The starting design was an 87-residue minibinder that lay with its first strand along a strand of the target, a DUF960 domain-containing protein from Lactobacillaceae, and its second helix against a target loop. All structures and binding outcomes described here were computed rather than measured.

Target sequence: MFQATDKRFATIAVASQLPDALIDALWLIIDHDLQGVFPLKNLLQFSIAANDQNNVQISFDSETTGDQIAIDTQAAYHTSYPETVLAYDDGHSQTILLPSDVDQD

Starting design: MKELKIRIRIGPRRIDDDGNPYTKVTVYAKEDGKEDKIMTFRVIEKDGNPYFIFKFKDDEHALRLFRELFKKNSLSILLKLIKKLLQ

In strand 1, binder I6, I8 and I10 formed backbone hydrogen bonds with target Q68, A70 and D72, while binder R9 formed salt bridges with target D52 and D72. From helix 2, binder I77, K80 and L81 covered the hydrophobic target pair V37 and F38. Each round changed the best binder so far, called the parent.

## Round 1: positions 8 and 84

The I8→A/K84→L variant was predicted to be a far worse binder than the parent. Alanine kept the strand pairing but no longer reached target I69. In helix 2, leucine met target V37 but could not replace the lysine's hydrogen bonds to the backbone of target D31 and Q35. Either loss could have been responsible, and neither change was kept.

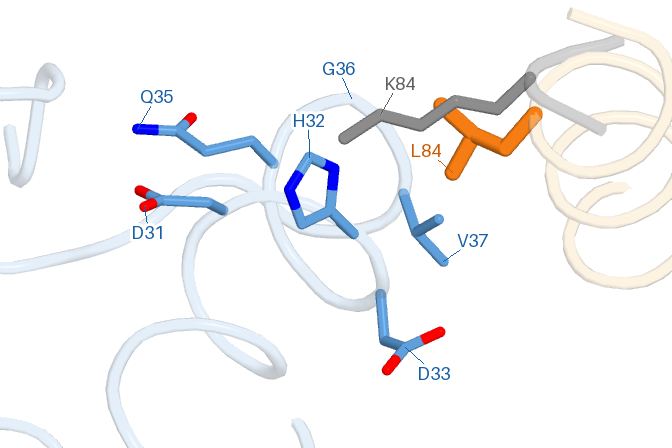
K84→L near target D31, H32, Q35 and V37, with the old side chain gray, the new one orange and target residues blue. Throughout, dashed lines are the polar contacts of just the one model drawn; the discussion ignores those that don't recur across predictions.

## Round 2: positions 74 and 80

S74→K/K80→R was expected to leave the binder better able to bind the target, and this variant became the parent. Both changes lay in helix 2. Where serine had made no lasting contact, K74 formed a salt bridge with target D67 and a hydrogen bond to the target T65 backbone. R80 stayed against target V37 and added hydrogen bonds to the backbone of G36 and V37, a role suited to arginine's several donors. Either change could have supplied the gain.

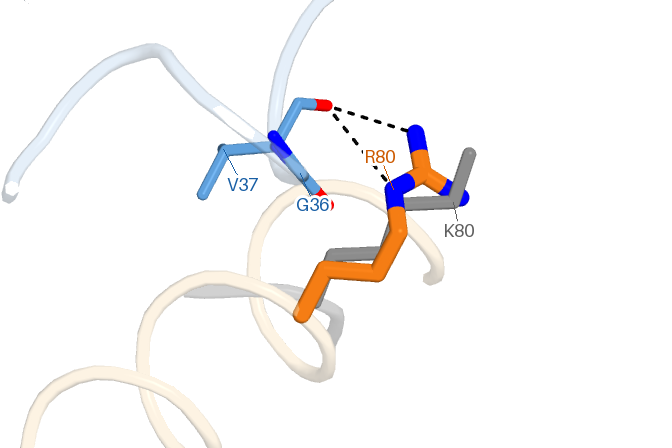
K80→R beside target G36 and V37.

## Round 3: positions 7, 8 and 72

With R7→K/I8→L/K72→Q, the binder was predicted to bind more strongly, and all three changes were carried forward. In strand 1, K7 still rested on target Q68, and L8 kept both the backbone pairing and the contact with target I69. Position 72, in helix 1, remained off the interface. Binder I77 and K84 gained contact with target V37, but other contacts were lost, including the hydrogen bond from binder K74 to target T65. No clear cause emerged.

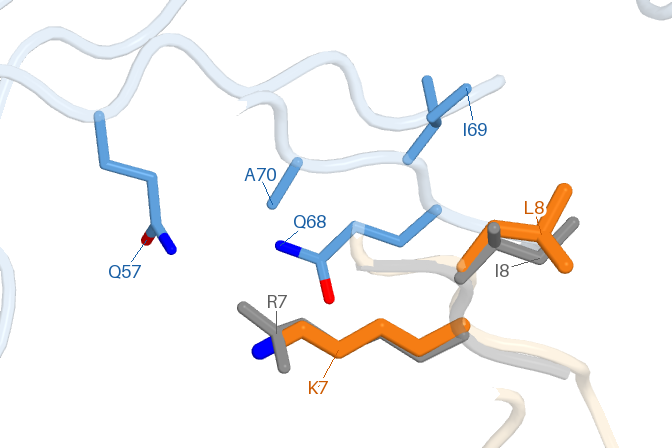
R7→K/I8→L with target Q57, Q68, I69 and A70.

## Round 4: positions 6 and 35

When I6→L/E35→A was tried, modelled binding dropped, and the parent was retained. L6 made the same backbone bonds to target D67 and Q68, while alanine in strand 4 gave up only a glancing contact with Q68. Isoleucine branches at its β-carbon and favors strands more than leucine does, which may have mattered, although binder K30 also lost its hydrogen bond to target Q68.

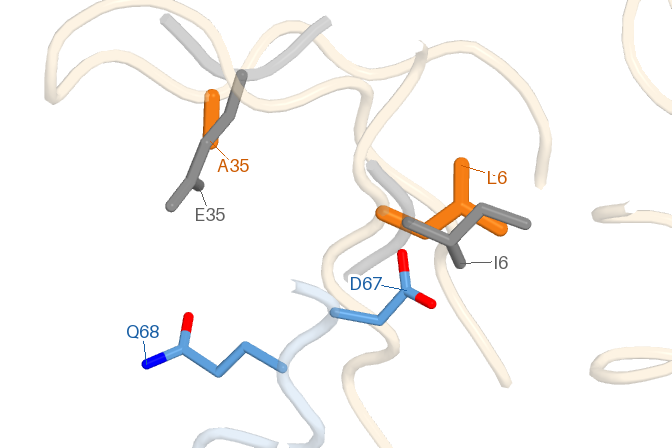
I6→L/E35→A near target D67 and Q68.

## Round 5: positions 6, 30 and 77

The model suggested that I6→A/K30→Y/I77→S left affinity far lower than before, and the variant was set aside. Binder I77 had spanned target V37, F38 and D67, whereas the small, polar serine reached only F38. In strand 3, tyrosine lost the lysine's hydrogen bond to target Q68, while A6 kept its backbone bonds. Poorer cover of the hydrophobic loop probably contributed, though its effect was not isolated.

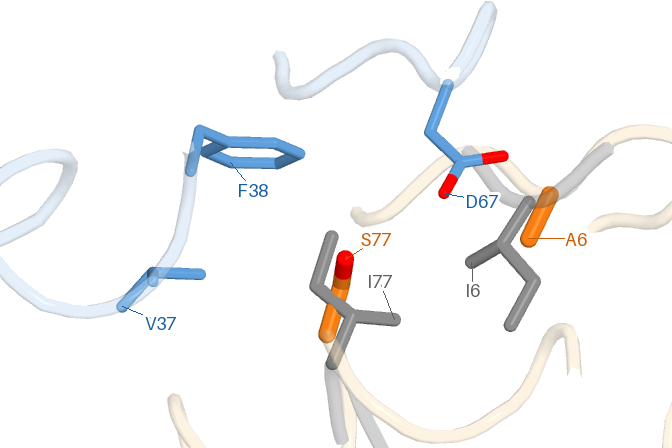
I6→A/I77→S with target V37, F38 and D67.

## Round 6: positions 6 and 35

The I6→P/E35→Q variant was computed to be a much worse binder than the parent and was discarded. P6 lost the backbone bonds to target D67 and Q68 and merely grazed them. Proline has no amide hydrogen to donate and restricts the backbone, so it probably disrupted this end of the strand pairing. Q35 lost only a marginal contact with target Q68.

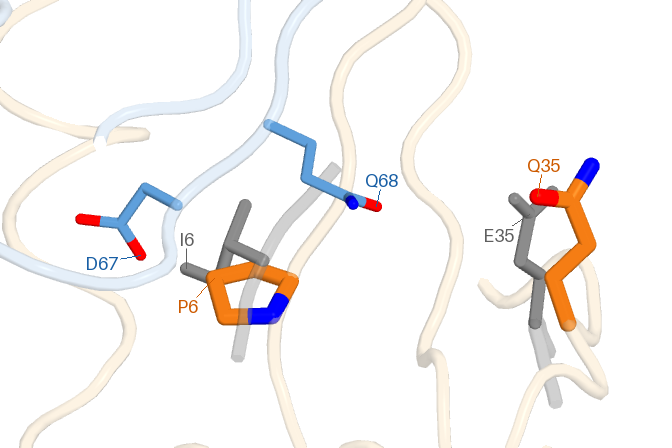
I6→P/E35→Q near target D67 and Q68.

## Round 7: positions 8 and 35

L8→Y/E35→H was predicted to leave the binder far less able to bind, so the parent stood. Y8 kept the strand pairing and touched target F38 as well as I69, while H35 made no stable contact. However, binder K5 and K30 lost their hydrogen bonds to target T65 and Q68. The bulky ring and its hydroxyl may have fitted this hydrophobic site poorly and shifted other parts of the interface.

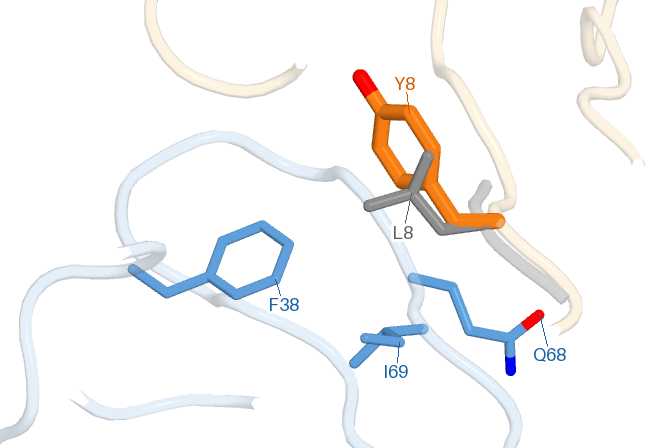
L8→Y among target F38, Q68 and I69.

## Round 8: positions 5 and 6

Changed by K5→S/I6→N, the binder was expected to bind far less strongly, and neither change was kept. In the parent, these strand 1 residues had engaged the target from T65 to Q68. The variant could not be placed reliably on the target, so its contacts offered no explanation. Asparagine's low preference for strands was one possible factor.

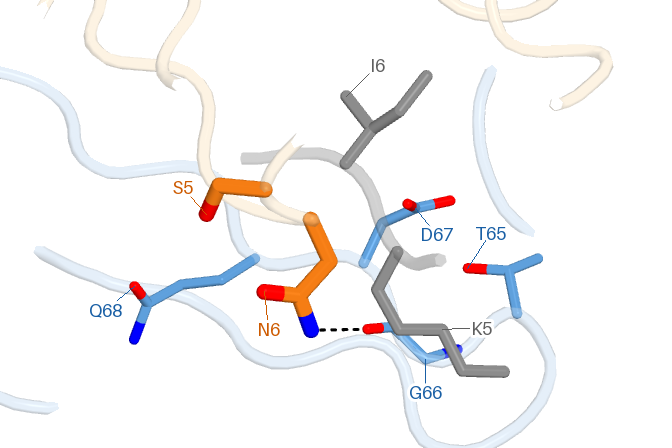
K5→S/I6→N with target T65, G66, D67 and Q68.

## Round 9: positions 6 and 84

I6→L/K84→R was tried, and binding fell according to the model, leaving the parent in place. R84 preserved the hydrogen bonds to the target backbone at D31 and Q35 but no longer lay against H32. L6 kept its backbone bonds. Leucine at position 6 had also accompanied the decline in round 4, so the arginine could not be blamed alone.

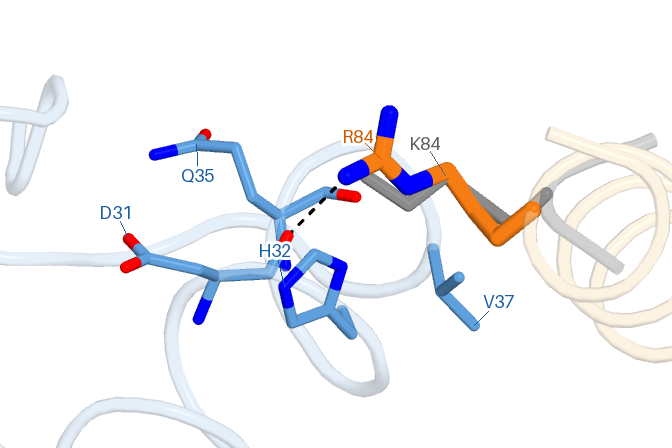
K84→R near target D31, H32, Q35 and V37.

## Round 10: positions 6 and 10

The model put the affinity of I6→E/I10→V below the parent's, and the pair was dropped. Both residues kept their strand pairing, and V10 still touched target I69 and I71, so the contacts did not explain the decline. Valine may have buried less hydrophobic surface, or glutamate may have been unfavorable beside the acidic target D67.

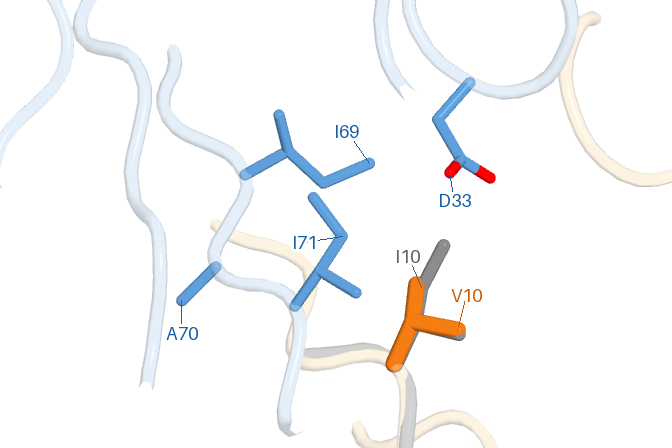
I10→V with target D33, I69, A70 and I71.

## Round 11: positions 80 and 81

The R80→H/L81→V variant was a far worse predicted binder than the parent and went no further. H80 hydrogen-bonded to the target backbone at G36 instead of V37, and V81, like the leucine, only brushed V37. Nearby, binder I77 lost contact with target V37, and binder K84 lost its bond to target D31. Shorter side chains, together with valine's weak helix preference, may have altered how helix 2 sat on the loop.

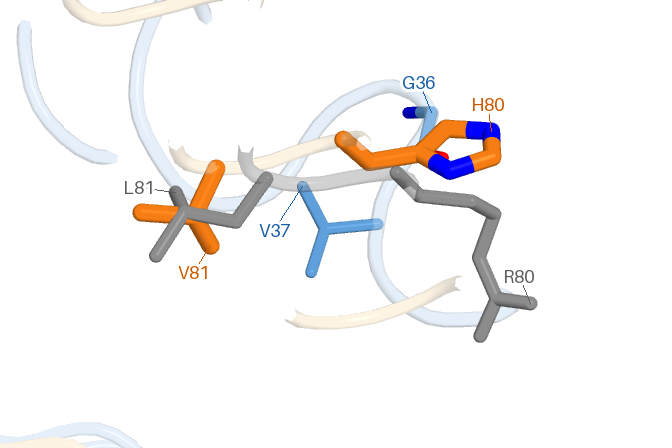
R80→H/L81→V beside target G36 and V37.

## Round 12: positions 30 and 81

In the model, K30→N/L81→V left the binder less able to bind, and the parent was kept. The shorter N30 lost the hydrogen bond to target Q68. V81 now sat against target V37, but binder I77 lost that residue and binder L8 lost target I69. Both variants containing V81 had therefore fared poorly, although neither tested it alone.

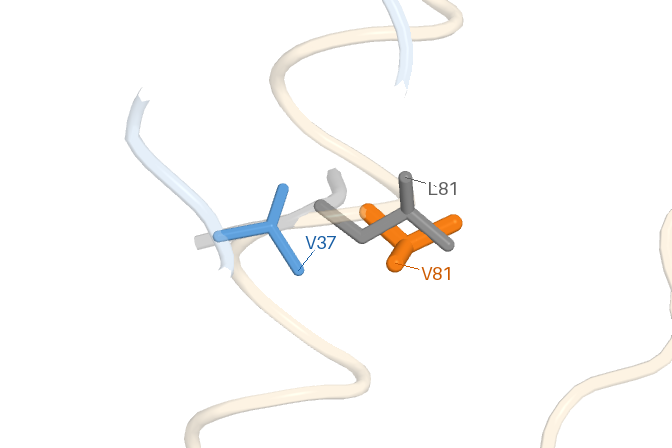
L81→V beside target V37.

## Round 13: positions 6 and 77

With I6→K/I77→Y, the binder was computed to bind much less strongly, and the changes were rejected. K6 added a salt bridge to target D67, and Y77 still met target V37, F38 and D67. Yet binder K5 lost its hold on target T65, and binder L8 parted from target I69. The larger ring may have crowded the interface, or lysine may have supported the strand less well.

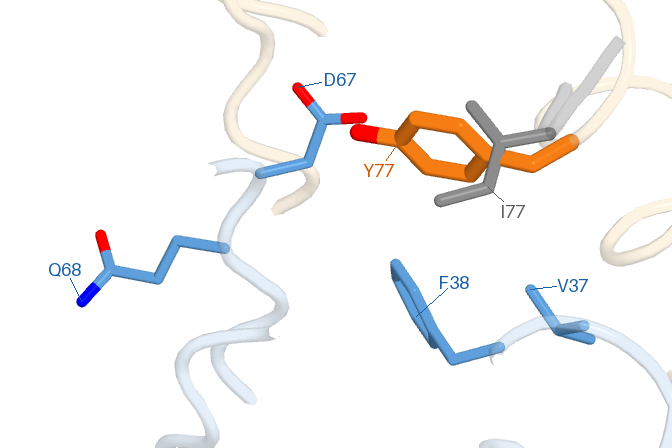
I77→Y with target V37, F38, D67 and Q68.

## Round 14: positions 5, 8 and 80

When K5→P/L8→M/R80→D was tried, predicted binding dropped, so the parent remained. P5 lost the hydrogen bond to target T65, and M8 leaned on target F38 instead of I69. D80 still touched target V37 but no longer bonded to its backbone, consistent with a carboxylate's inability to donate hydrogen bonds. Any of these differences could have contributed.

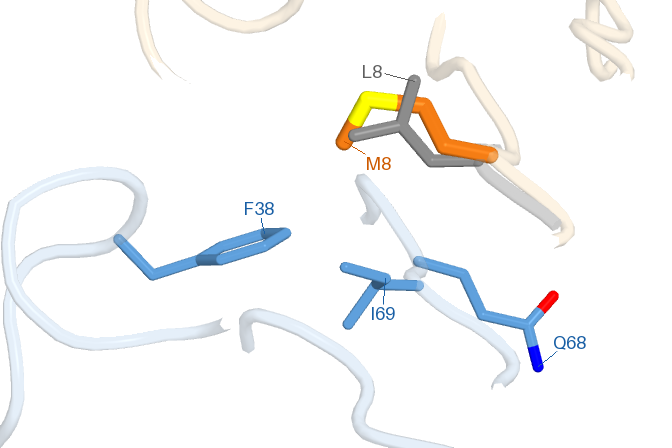
L8→M among target F38, Q68 and I69.

## Round 15: positions 30 and 78

The model suggested that K30→I/L78→V left affinity higher than before, and this variant became the parent. I30 exchanged a hydrogen bond to target Q68 for close packing against it, while position 78 in helix 2 stayed off the interface. Binder L8 now reached target F38 as well as I69, and binder R13 regained a backbone bond to target Q74. Isoleucine may have steadied strand 3, or valine may have adjusted the binder's internal packing.

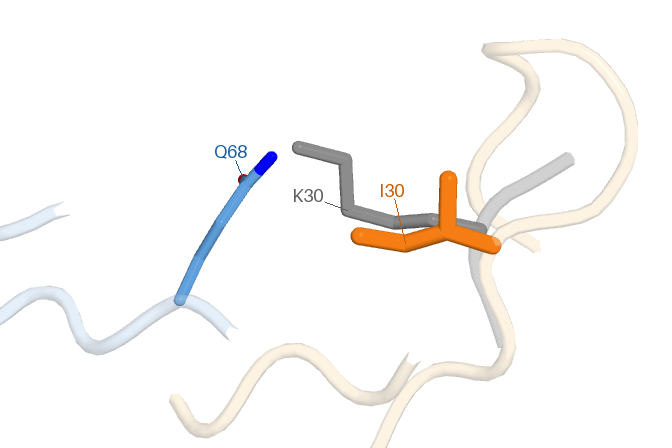
K30→I beside target Q68.

## Round 16: positions 6 and 61

The I6→V/H61→E variant was predicted to be about as good a binder as the parent, which was retained. V6 preserved the backbone bonds to target D67 and Q68, and position 61 in helix 1 stayed clear of the target. Binder L8 lost contact with target F38 at no evident cost. Valine shares isoleucine's β-branching, a plausible reason it was tolerated.

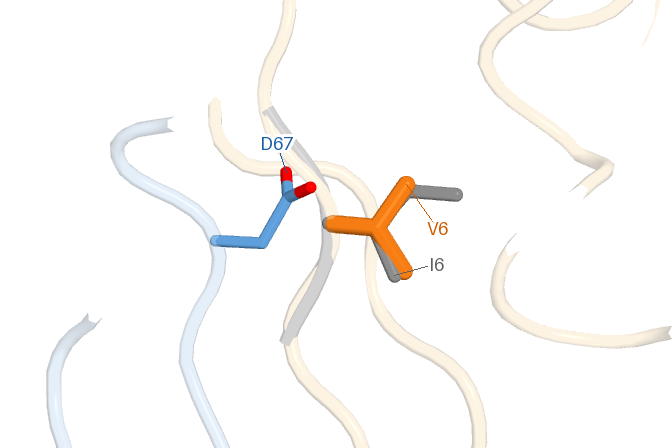
I6→V beside target D67.

## Round 17: positions 6 and 63

Changed by I6→V/L63→Q, the binder was expected to bind about as strongly, and the parent again stood. V6 kept the strand pairing, and position 63 in helix 1 had no lasting target contact before or after. Binder K74 formed a salt bridge with target D67, while binder L8 again lost target F38. The repeat supported valine as a workable alternative at position 6.

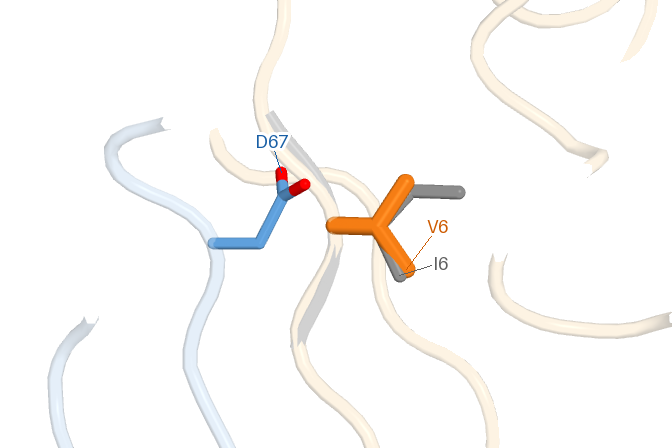
I6→V near target D67.

## The final design

The best design came from round 15 and carried R7→K/I8→L/K30→I/K72→Q/S74→K/L78→V/K80→R. It was predicted to bind far better than the starting design, with a confidently modelled interface.

Final design: MKELKIKLRIGPRRIDDDGNPYTKVTVYAIEDGKEDKIMTFRVIEKDGNPYFIFKFKDDEHALRLFRELFKQNKLSIVLRLIKKLLQ

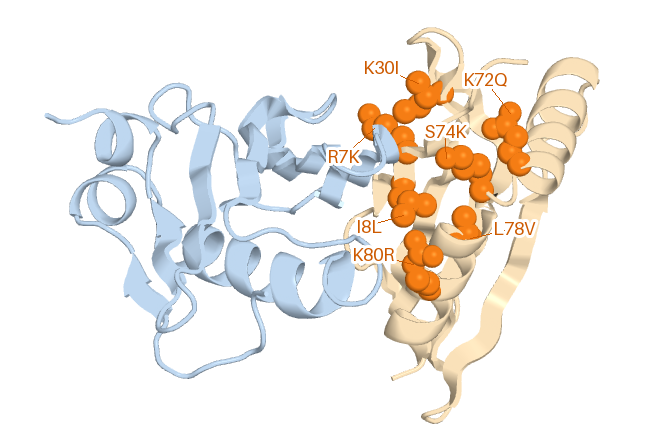
The final complex, with the target pale blue, the binder pale orange and side chains that differ from the start as orange spheres.

The predictions favored a binder strand paired with target Q68 to D72. Along it, they favored β-branched isoleucine or valine at position 6 and medium-sized aliphatic residues, L8 and I10, over target F38, I69 and I71. Binder K5 bonded to the target T65 backbone, and binder R9, which was never varied, matched the charge of target D52 and D72. From strand 3, the nonpolar binder I30 rested against target Q68.

In helix 2, the favored arrangement placed aliphatic I77 and L81 on the target's hydrophobic loop, with the long donors R80 and K84 reaching the target backbone at V37, D31 and Q35. The salt bridge from binder K74 came and went, and so appeared less central.

Because changes always came in groups, individual preferences remained inferences. Within that limit, the predictions favored avoiding proline at the start of strand 1, residues without β-branching at position 6, very small or aromatic residues at positions 8 and 77, shorter side chains at positions 80 and 81, and loss of the hydrogen-bond donor at position 84.